Biochemist: The target is a TNase-like domain-containing protein from Clostridium chromiireducens, possibly just one domain of it: MYEDNNARSAVITNIVDGDTFEADVKLGYGVTVNLRFRIFGINTPEVFGPEKENGIISKEFVVEKFLNRTVTIVNKGLDSFRRNLADVYFDSNGVQASLGELLCTQGLAEHKSYK

The starting binder is a nanobody: QVQLQESGGGLVQAGGSLRLSCAASGRTDGIAIMGWFRQAPGKEREFVAAILWLEGRTYDADSVKGRFAISRDNAKNTVYLQMNSLKPEDTAVYYCAAIQQGYLLTIAESYNYWGQGTQVTVSS

Modelled complex:
Amino acid sequence: MYEDNNARSAVITNIVDGDTFEADVKLGYGVTVNLRFRIFGINTPEVFGPEKENGIISKEFVVEKFLNRTVTIVNKGLDSFRRNLADVYFDSNGVQASLGELLCTQGLAEHKSYK
Amino acid sequence: QVQLQESGGGLVQAGGSLRLSCAASGRTDGIAIMGWFRQAPGKEREFVAAILWLEGRTYDADSVKGRFAISRDNAKNTVYLQMNSLKPEDTAVYYCAAIQQGYLLTIAESYNYWGQGTQVTVSS
Repeated sequence: MYEDNNARSAVITNIVDGDTFEADVKLGYGVTVNLRFRIFGINTPEVFGPEKENGIISKEFVVEKFLNRTVTIVNKGLDSFRRNLADVYFDSNGVQASLGELLCTQGLAEHKSYK
Repeated sequence: QVQLQESGGGLVQAGGSLRLSCAASGRTDGIAIMGWFRQAPGKEREFVAAILWLEGRTYDADSVKGRFAISRDNAKNTVYLQMNSLKPEDTAVYYCAAIQQGYLLTIAESYNYWGQGTQVTVSS
């Protein structure tokens, strides 16, 4: 029995803010779709209001490092606002690394608390 | 668990330069961001500059952009603030600060550790 791991190769095509992006996702059989994703389990600062300056900082980091880059997206389903949630992985010198964890380690995002 | 020590403050004439240093000691391997804030008498503590400790990218407040530059020396666990073209309005106590847990690098309340401060006085 085949079980889909929900992992797909994708190219990031647009950065909306530090935790939200659009990507061309390769679904297999020559099919590619553009989808919008929210990075699962983290928050970045808002790109408006009192957090705007920090939101732009997080966004610009992701733009510089990840725009047009090939990543692996693991679909985590939809949140309560029907946004696609994803874990995002990339190659870091031959080792798989998490974009969400990178942002937190850099001080550009915080982990979401689920209580 | 992280101790920060500033140095390099002093009196300087307008148009002059100073270089501030901040040495970090203790449990420094968890630091995400190092930054500089300043506080003039009767004013709120103001963001000046920050550096992503691991990646090295820097951010400057608009009031100092083009005049101040933050940098780091990883081997010495030290950050620097190079201050050029100094103006009397740059007169303040300058504080080194670090984030270990947090992510709003321009907001003083996000910083977990603070130095004691070093006075910079710019005379006209």

Where does it sit?

Structural biologist: Against a helical surface that includes the target's Asn54, Ile57, Phe61, Glu64 and Lys65, and against loops around Pro45 and from Gly107 to Glu110. The structures and binding outcomes here are all computed, not measured. Numbering runs sequentially along each chain, with no antibody scheme. Each mutant is compared with the baseline, the best design so far.

Biochemist: Does Leu52His/Tyr59Val/Tyr103Met gain or lose affinity?

Structural biologist: It is predicted to lose a great deal. In CDR2, Leu52 packs against the target's Phe61 and Leu108, and Tyr59 against Ile57. In CDR3, Tyr103 lies across the target's Thr44, Pro45 and Leu108 to Glu110, hydrogen-bonding to Glu110. The mutant has no reliable pose. Losing two aromatic rings and adding polarity at a hydrophobic patch could all contribute.

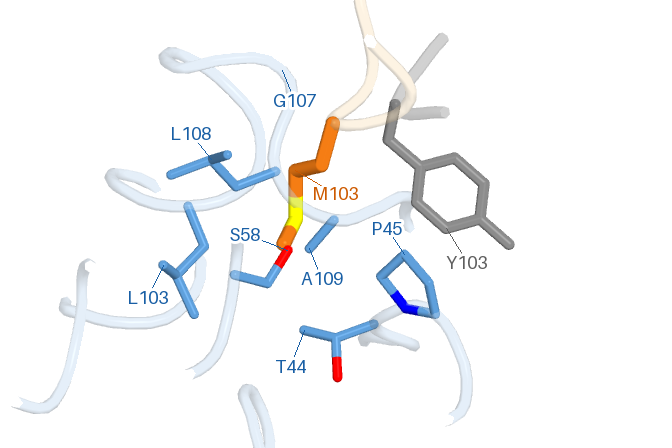
Tyr103Met, laid onto the baseline pose near the target's Thr44, Pro45 and Leu108, with the old side chain gray, the new one orange and target residues blue. Throughout, dashed lines are the polar contacts of just the one model drawn; the text follows the consensus of the predictions, so the two can differ.

Biochemist: Does Ile33Thr/Gln100Val/Leu104Gly hold the target more tightly?

Structural biologist: Seemingly not; its modelled grip loosens. Ile33 in CDR1 rests on the target's Gly107, Leu104 in CDR3 rests on Pro45 and Asn54, and Gln100 has no consistent contact. Two hydrophobic side chains shrink together and the pose becomes uncertain, so neither can be singled out.

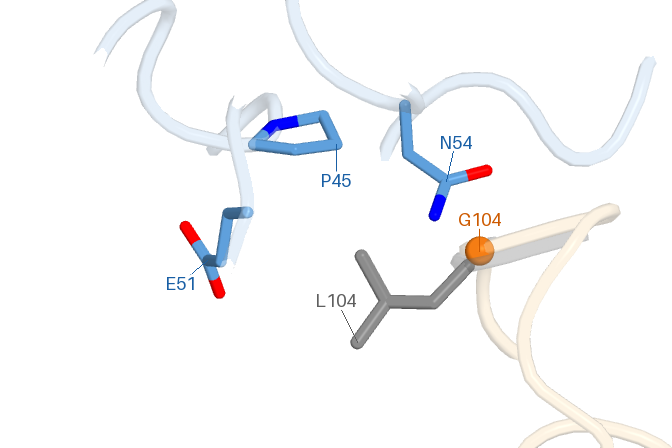
Leu104Gly beside the target's Pro45, Glu51 and Asn54.

Biochemist: What happens to binding with Tyr59Lys alone?

Structural biologist: Predicted binding gets much weaker. Tyrosine covers the target's Ile57 with a flat ring, whereas the lysine mutant finds no dependable placement. A flexible, charged chain is probably a poor cover for that hydrophobic side chain, even with the target's Glu53 nearby.

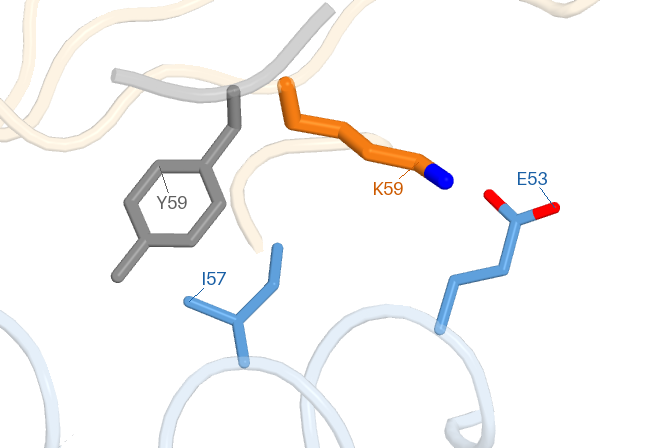
Tyr59Lys with the target's Glu53 and Ile57.

Biochemist: Does Leu54Phe/Leu104Phe/Thr106Ser gain or lose affinity?

Structural biologist: It loses heavily in the prediction. The binder's Leu54, in CDR2, only grazes the target's Thr105 and Gln106. Thr106, in CDR3, packs against the target's Glu53 and Asn54 and hydrogen-bonds to Asn54 through both backbone and side chain. Serine keeps the hydroxyl but drops a methyl, while the phenylalanines at 54 and 104 add bulk. Without a trustworthy pose, the cause stays open.

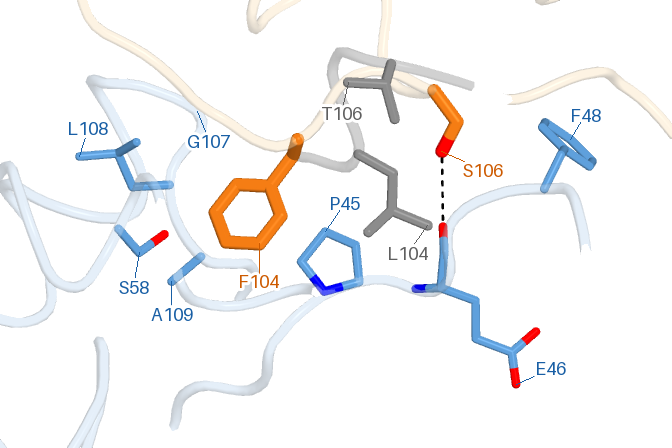
Leu104Phe/Thr106Ser with the target's Pro45, Phe48 and Leu108.

Biochemist: Does Leu54Phe/Tyr103Glu/Ile107Val grip more tightly?

Structural biologist: Apparently not; the computed grip is far looser, with no settled pose. Ile107, in CDR3, only brushes the target's Asn54, so that trim looks mild. Glutamate at 103 removes the broadly packed ring and brings negative charge toward the target's Glu51 and Glu110. That is my suspect, though Leu54Phe is present again.

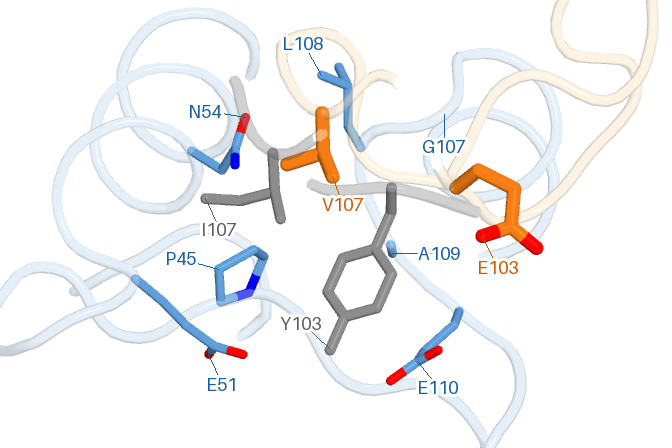
Tyr103Glu/Ile107Val with the target's Pro45, Glu51, Asn54 and Glu110.

Biochemist: What happens if we go with Asp29Phe/Glu55Asp/Ile107Thr?

Structural biologist: Predicted binding improves, and this becomes the baseline. In CDR2, Asp55 keeps glutamate's packing on the target's Phe61 and its salt bridge to Lys65, though it no longer packs against that lysine. Position 29, in CDR1, has no lasting contact either way, and Thr107 only brushes the target's Asn54, as isoleucine does. A shorter acid may pay less to hold still, but the contacts don't explain the gain.

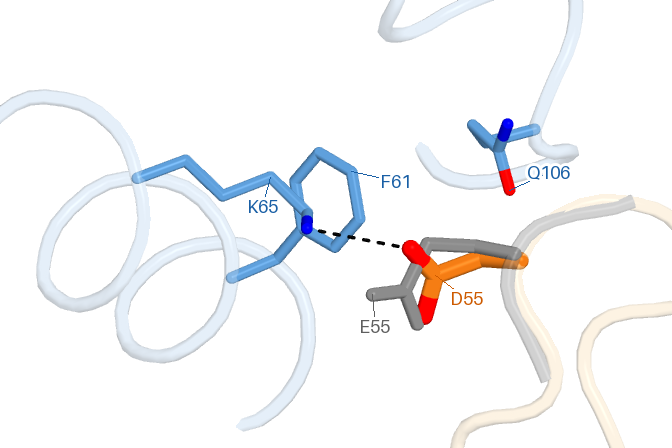
Glu55Asp with the target's Phe61, Lys65 and Gln106.

Biochemist: Does Gly30Ser/Gln101Arg/Leu104Gly gain or lose affinity against that baseline?

Structural biologist: It is predicted to gain, so all three carry forward. Positions 30 and 101 make no stable contact before or after. Gly104 gives up leucine's packing and just skims the target's Asn54 and Gly107. Tyr103 switches its hydrogen bond from the target's Glu110 to Glu51, and Thr106 stops packing on Asn54 while keeping its hydrogen bonds. Glycine may let CDR3 settle differently, but it also appears in an earlier, weaker mutant, so its companions or the background matter.

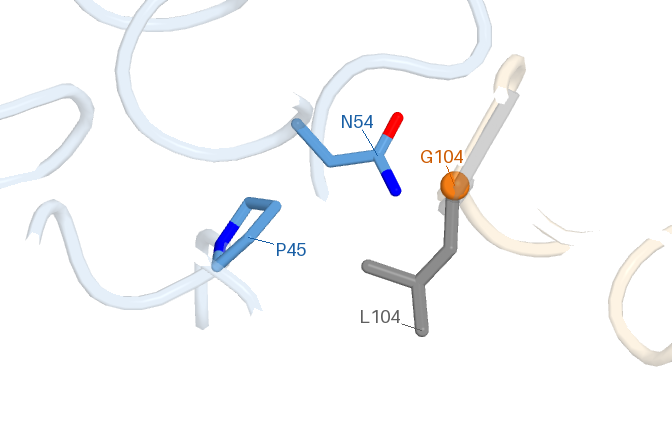
Leu104Gly beside the target's Pro45 and Asn54.

Biochemist: Does Leu52Ile/Asp55Phe/Arg57Gly hold on more tightly?

Structural biologist: Seemingly not; the modelled hold is far weaker, and its placement is unclear. Asp55 pairs with the target's Lys65, and Arg57, also in CDR2, with Glu64. Neither replacement can form a salt bridge. Isoleucine also changes the shape presented to the target's Phe61 and Leu108, so the charges may not be the whole story.

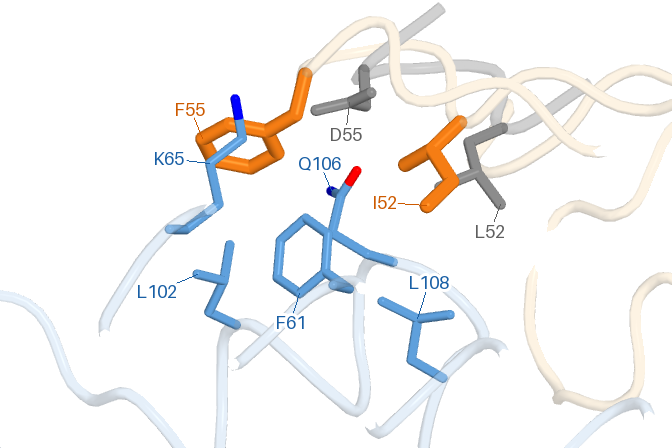
Asp55Phe/Leu52Ile with the target's Phe61, Lys65 and Leu108.

Biochemist: What does Ile31Leu/Asp55Glu/Gly104Ala do to binding?

Structural biologist: It gets much weaker in the prediction. Position 31, in CDR1, still has no regular contact. Glu55 keeps the salt bridge and regains packing on the target's Lys65, and Ala104 packs on Asn54, but Tyr103 loses its hydrogen bond to Glu51. That loss may matter; the added packing brings no net benefit.

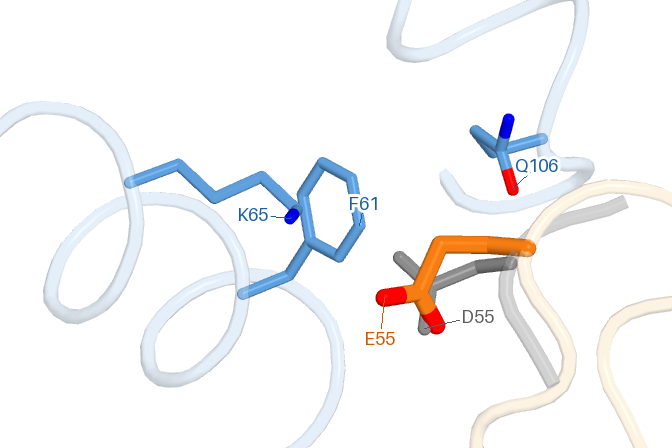
Asp55Glu with the target's Phe61, Lys65 and Gln106.

Biochemist: Does Leu52Arg/Tyr103His/Thr106Asp gain or lose affinity?

Structural biologist: The expected affinity drops sharply, and no convincing pose remains. Arginine puts charge where Leu52 meets the target's Phe61 and Leu108. Histidine is shorter than tyrosine and may not reach the target's Glu51, while Asp106 would bring an acid beside Glu53. Any of these could be responsible.

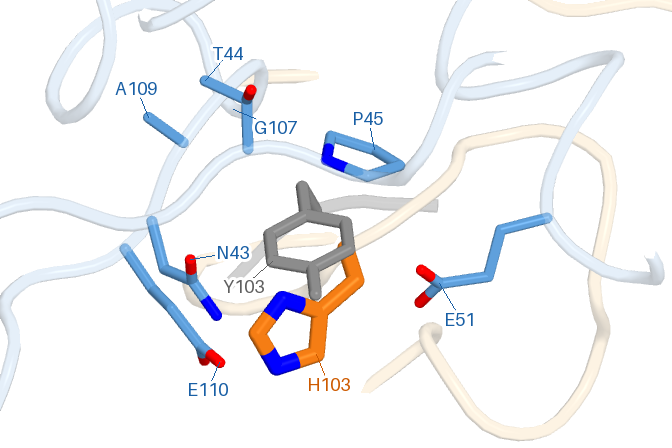
Tyr103His, laid onto the baseline pose near the target's Pro45, Glu51 and Glu110.

Biochemist: Is the grip tighter with Gly102Asn/Gly104Val/Thr106Gly?

Structural biologist: It seems not; the predicted grip loosens greatly. Gly102 lightly touches the target's Gly107 to Glu110 loop, and both glycines flank Tyr103. Side chains there could restrict the CDR3 backbone, while Gly106 removes the hydroxyl that bonds to the target's Asn54. That is inference, as the mutant's pose is unresolved.

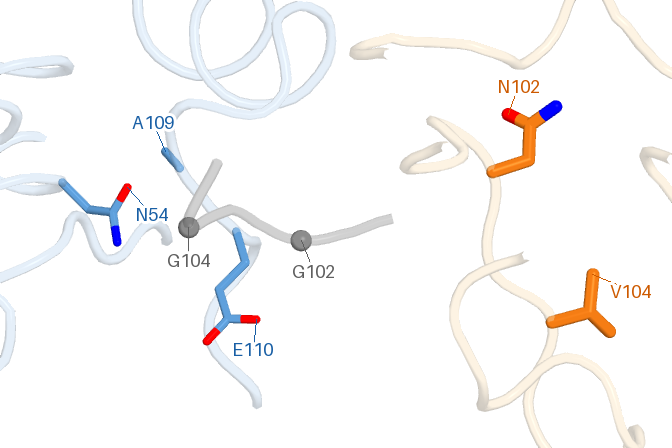
Gly102Asn/Gly104Val, laid onto the baseline pose near the target's Asn54, Ala109 and Glu110.

Biochemist: What happens with just Ile99Leu?

Structural biologist: Computed binding improves, and this is the new baseline. Ile99, at the start of CDR3, has no persistent contact, while leucine just reaches the target's Gly107. So light a touch hardly explains the gain. Moving the branch away from the backbone may help the loop sit better.

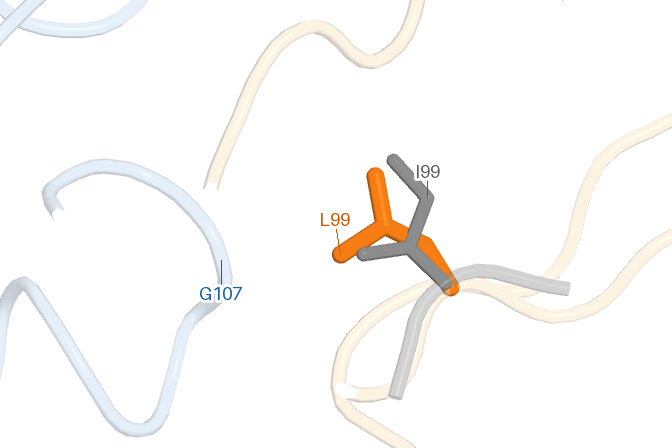
Ile99Leu beside the target's Gly107.

Biochemist: Does Ala32Ser/Ile33Gln/Gly104Asn gain or lose affinity?

Structural biologist: A large loss is predicted, with no reliable placement. In CDR1, Ala32 packs on the target's Gln106 and Ile33 on Gly107. Polar replacements may pay to shed water there without finding partners, but the glycine at 104 goes too, so the effects can't be separated.

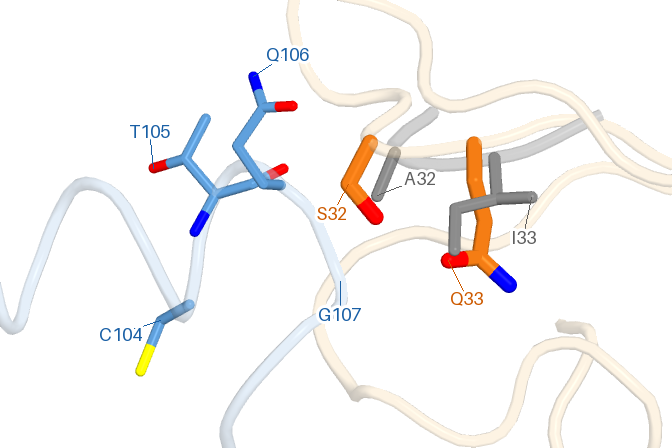
Ala32Ser/Ile33Gln with the target's Thr105, Gln106 and Gly107.

Biochemist: Does Ile31Leu/Asp55Glu/Gly104Leu hold on more tightly?

Structural biologist: Seemingly not; its modelled grip is much looser. Glu55 and Leu104 recover their original packing, Thr106 packs on the target's Asn54 again, and Leu31 makes no firm contact. Yet two hydrogen bonds disappear: Tyr103 to the target's Glu51, and one the baseline's Thr107 now makes to Asn54. As with the alanine version, extra packing seems to come at the expense of polar contacts.

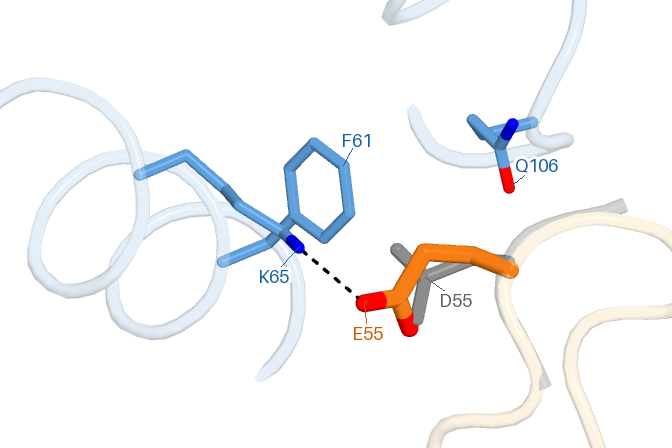
Asp55Glu with the target's Phe61, Lys65 and Gln106.

Biochemist: And binding with Asp55Glu/Leu99Thr/Gly104Ala?

Structural biologist: It is predicted to weaken greatly. The changes at 55 and 104 repeat a pair from an earlier weak mutant, and threonine puts a short, polar branch where Leu99 reaches the target's Gly107. This time even the pose is in doubt, so I can't apportion the loss.

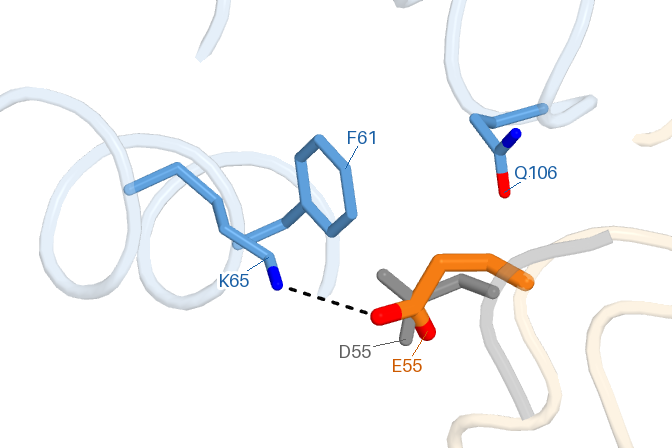
Asp55Glu near the target's Phe61, Lys65 and Gln106.

Biochemist: Does Leu52Ile/Leu54Arg/Tyr59Trp gain or lose affinity?

Structural biologist: It loses substantially in the calculation and has no clear pose. Isoleucine and tryptophan preserve hydrophobic character but alter the shapes facing the target's Phe61, Leu108 and Ile57. Fit may matter as much as chemistry here, although the new charge at the binder's position 54 could also be the cause.

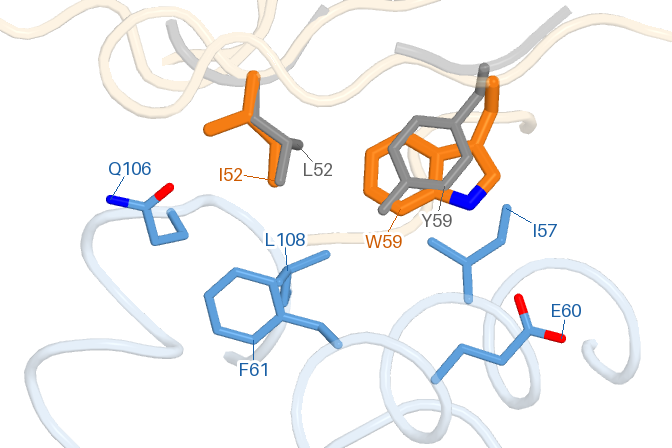
Leu52Ile/Tyr59Trp with the target's Ile57, Phe61 and Leu108.

Biochemist: Does Gly104Ser alone hold the target more tightly?

Structural biologist: Apparently not; the predicted hold is far weaker. Glycine only skims the target's Asn54 and Gly107, yet serine leaves no credible pose. Leucine fits here in other modelled complexes, so simple lack of room is unlikely. More plausibly, this version of CDR3 benefits from glycine's backbone freedom.

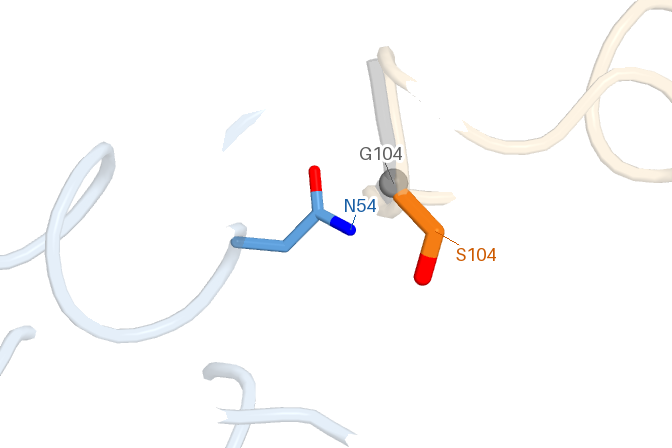
Gly104Ser beside the target's Asn54.

Biochemist: Which design comes out best overall?

Structural biologist: The one carrying Asp29Phe/Gly30Ser/Glu55Asp/Ile99Leu/Gln101Arg/Leu104Gly/Ile107Thr. Its predicted binding is far better than the start's, with moderate confidence in the interface: QVQLQESGGGLVQAGGSLRLSCAASGRTFSIAIMGWFRQAPGKEREFVAAILWLDGRTYDADSVKGRFAISRDNAKNTVYLQMNSLKPEDTAVYYCAALQRGYGLTTAESYNYWGQGTQVTVSS

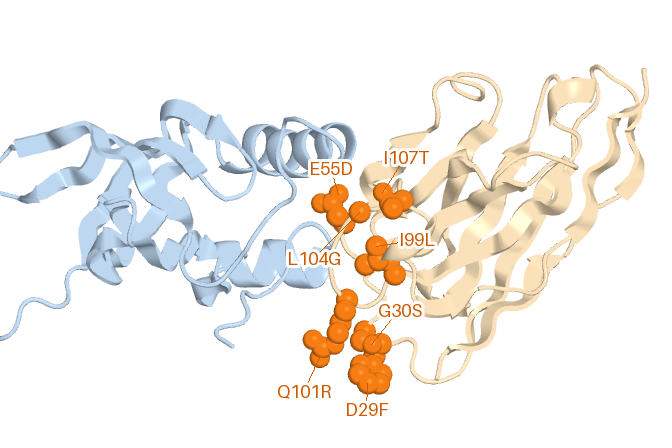
The final complex, with the target pale blue, the binder pale orange and side chains that differ from the start as orange spheres.

Biochemist: So what does this target want from a binder?

Structural biologist: The predictions favor nonpolar cover bordered by matched polar groups. Leu52 covers the target's Phe61 and Leu108, Tyr59 and Leu105 cover Ile57, and Ala32 and Ile33 meet Gln106 and Gly107. Tyr103 spans the target's loops and hydrogen-bonds to Glu51. A short acid at 55 pairs with the target's Lys65, and Arg57 with Glu64. The Leu105 backbone, Thr106 and Thr107 all hydrogen-bond to the target's Asn54.

Single mutations support leucine over isoleucine at 99, tyrosine over lysine at 59, and glycine over serine at 104 in the final loop; the rest is inferred from contacts and combined changes. The predictions argue against putting charge on the hydrophobic patches, removing the salt bridges, replacing the ring at 103, or adding packing at 104 at the cost of nearby hydrogen bonds.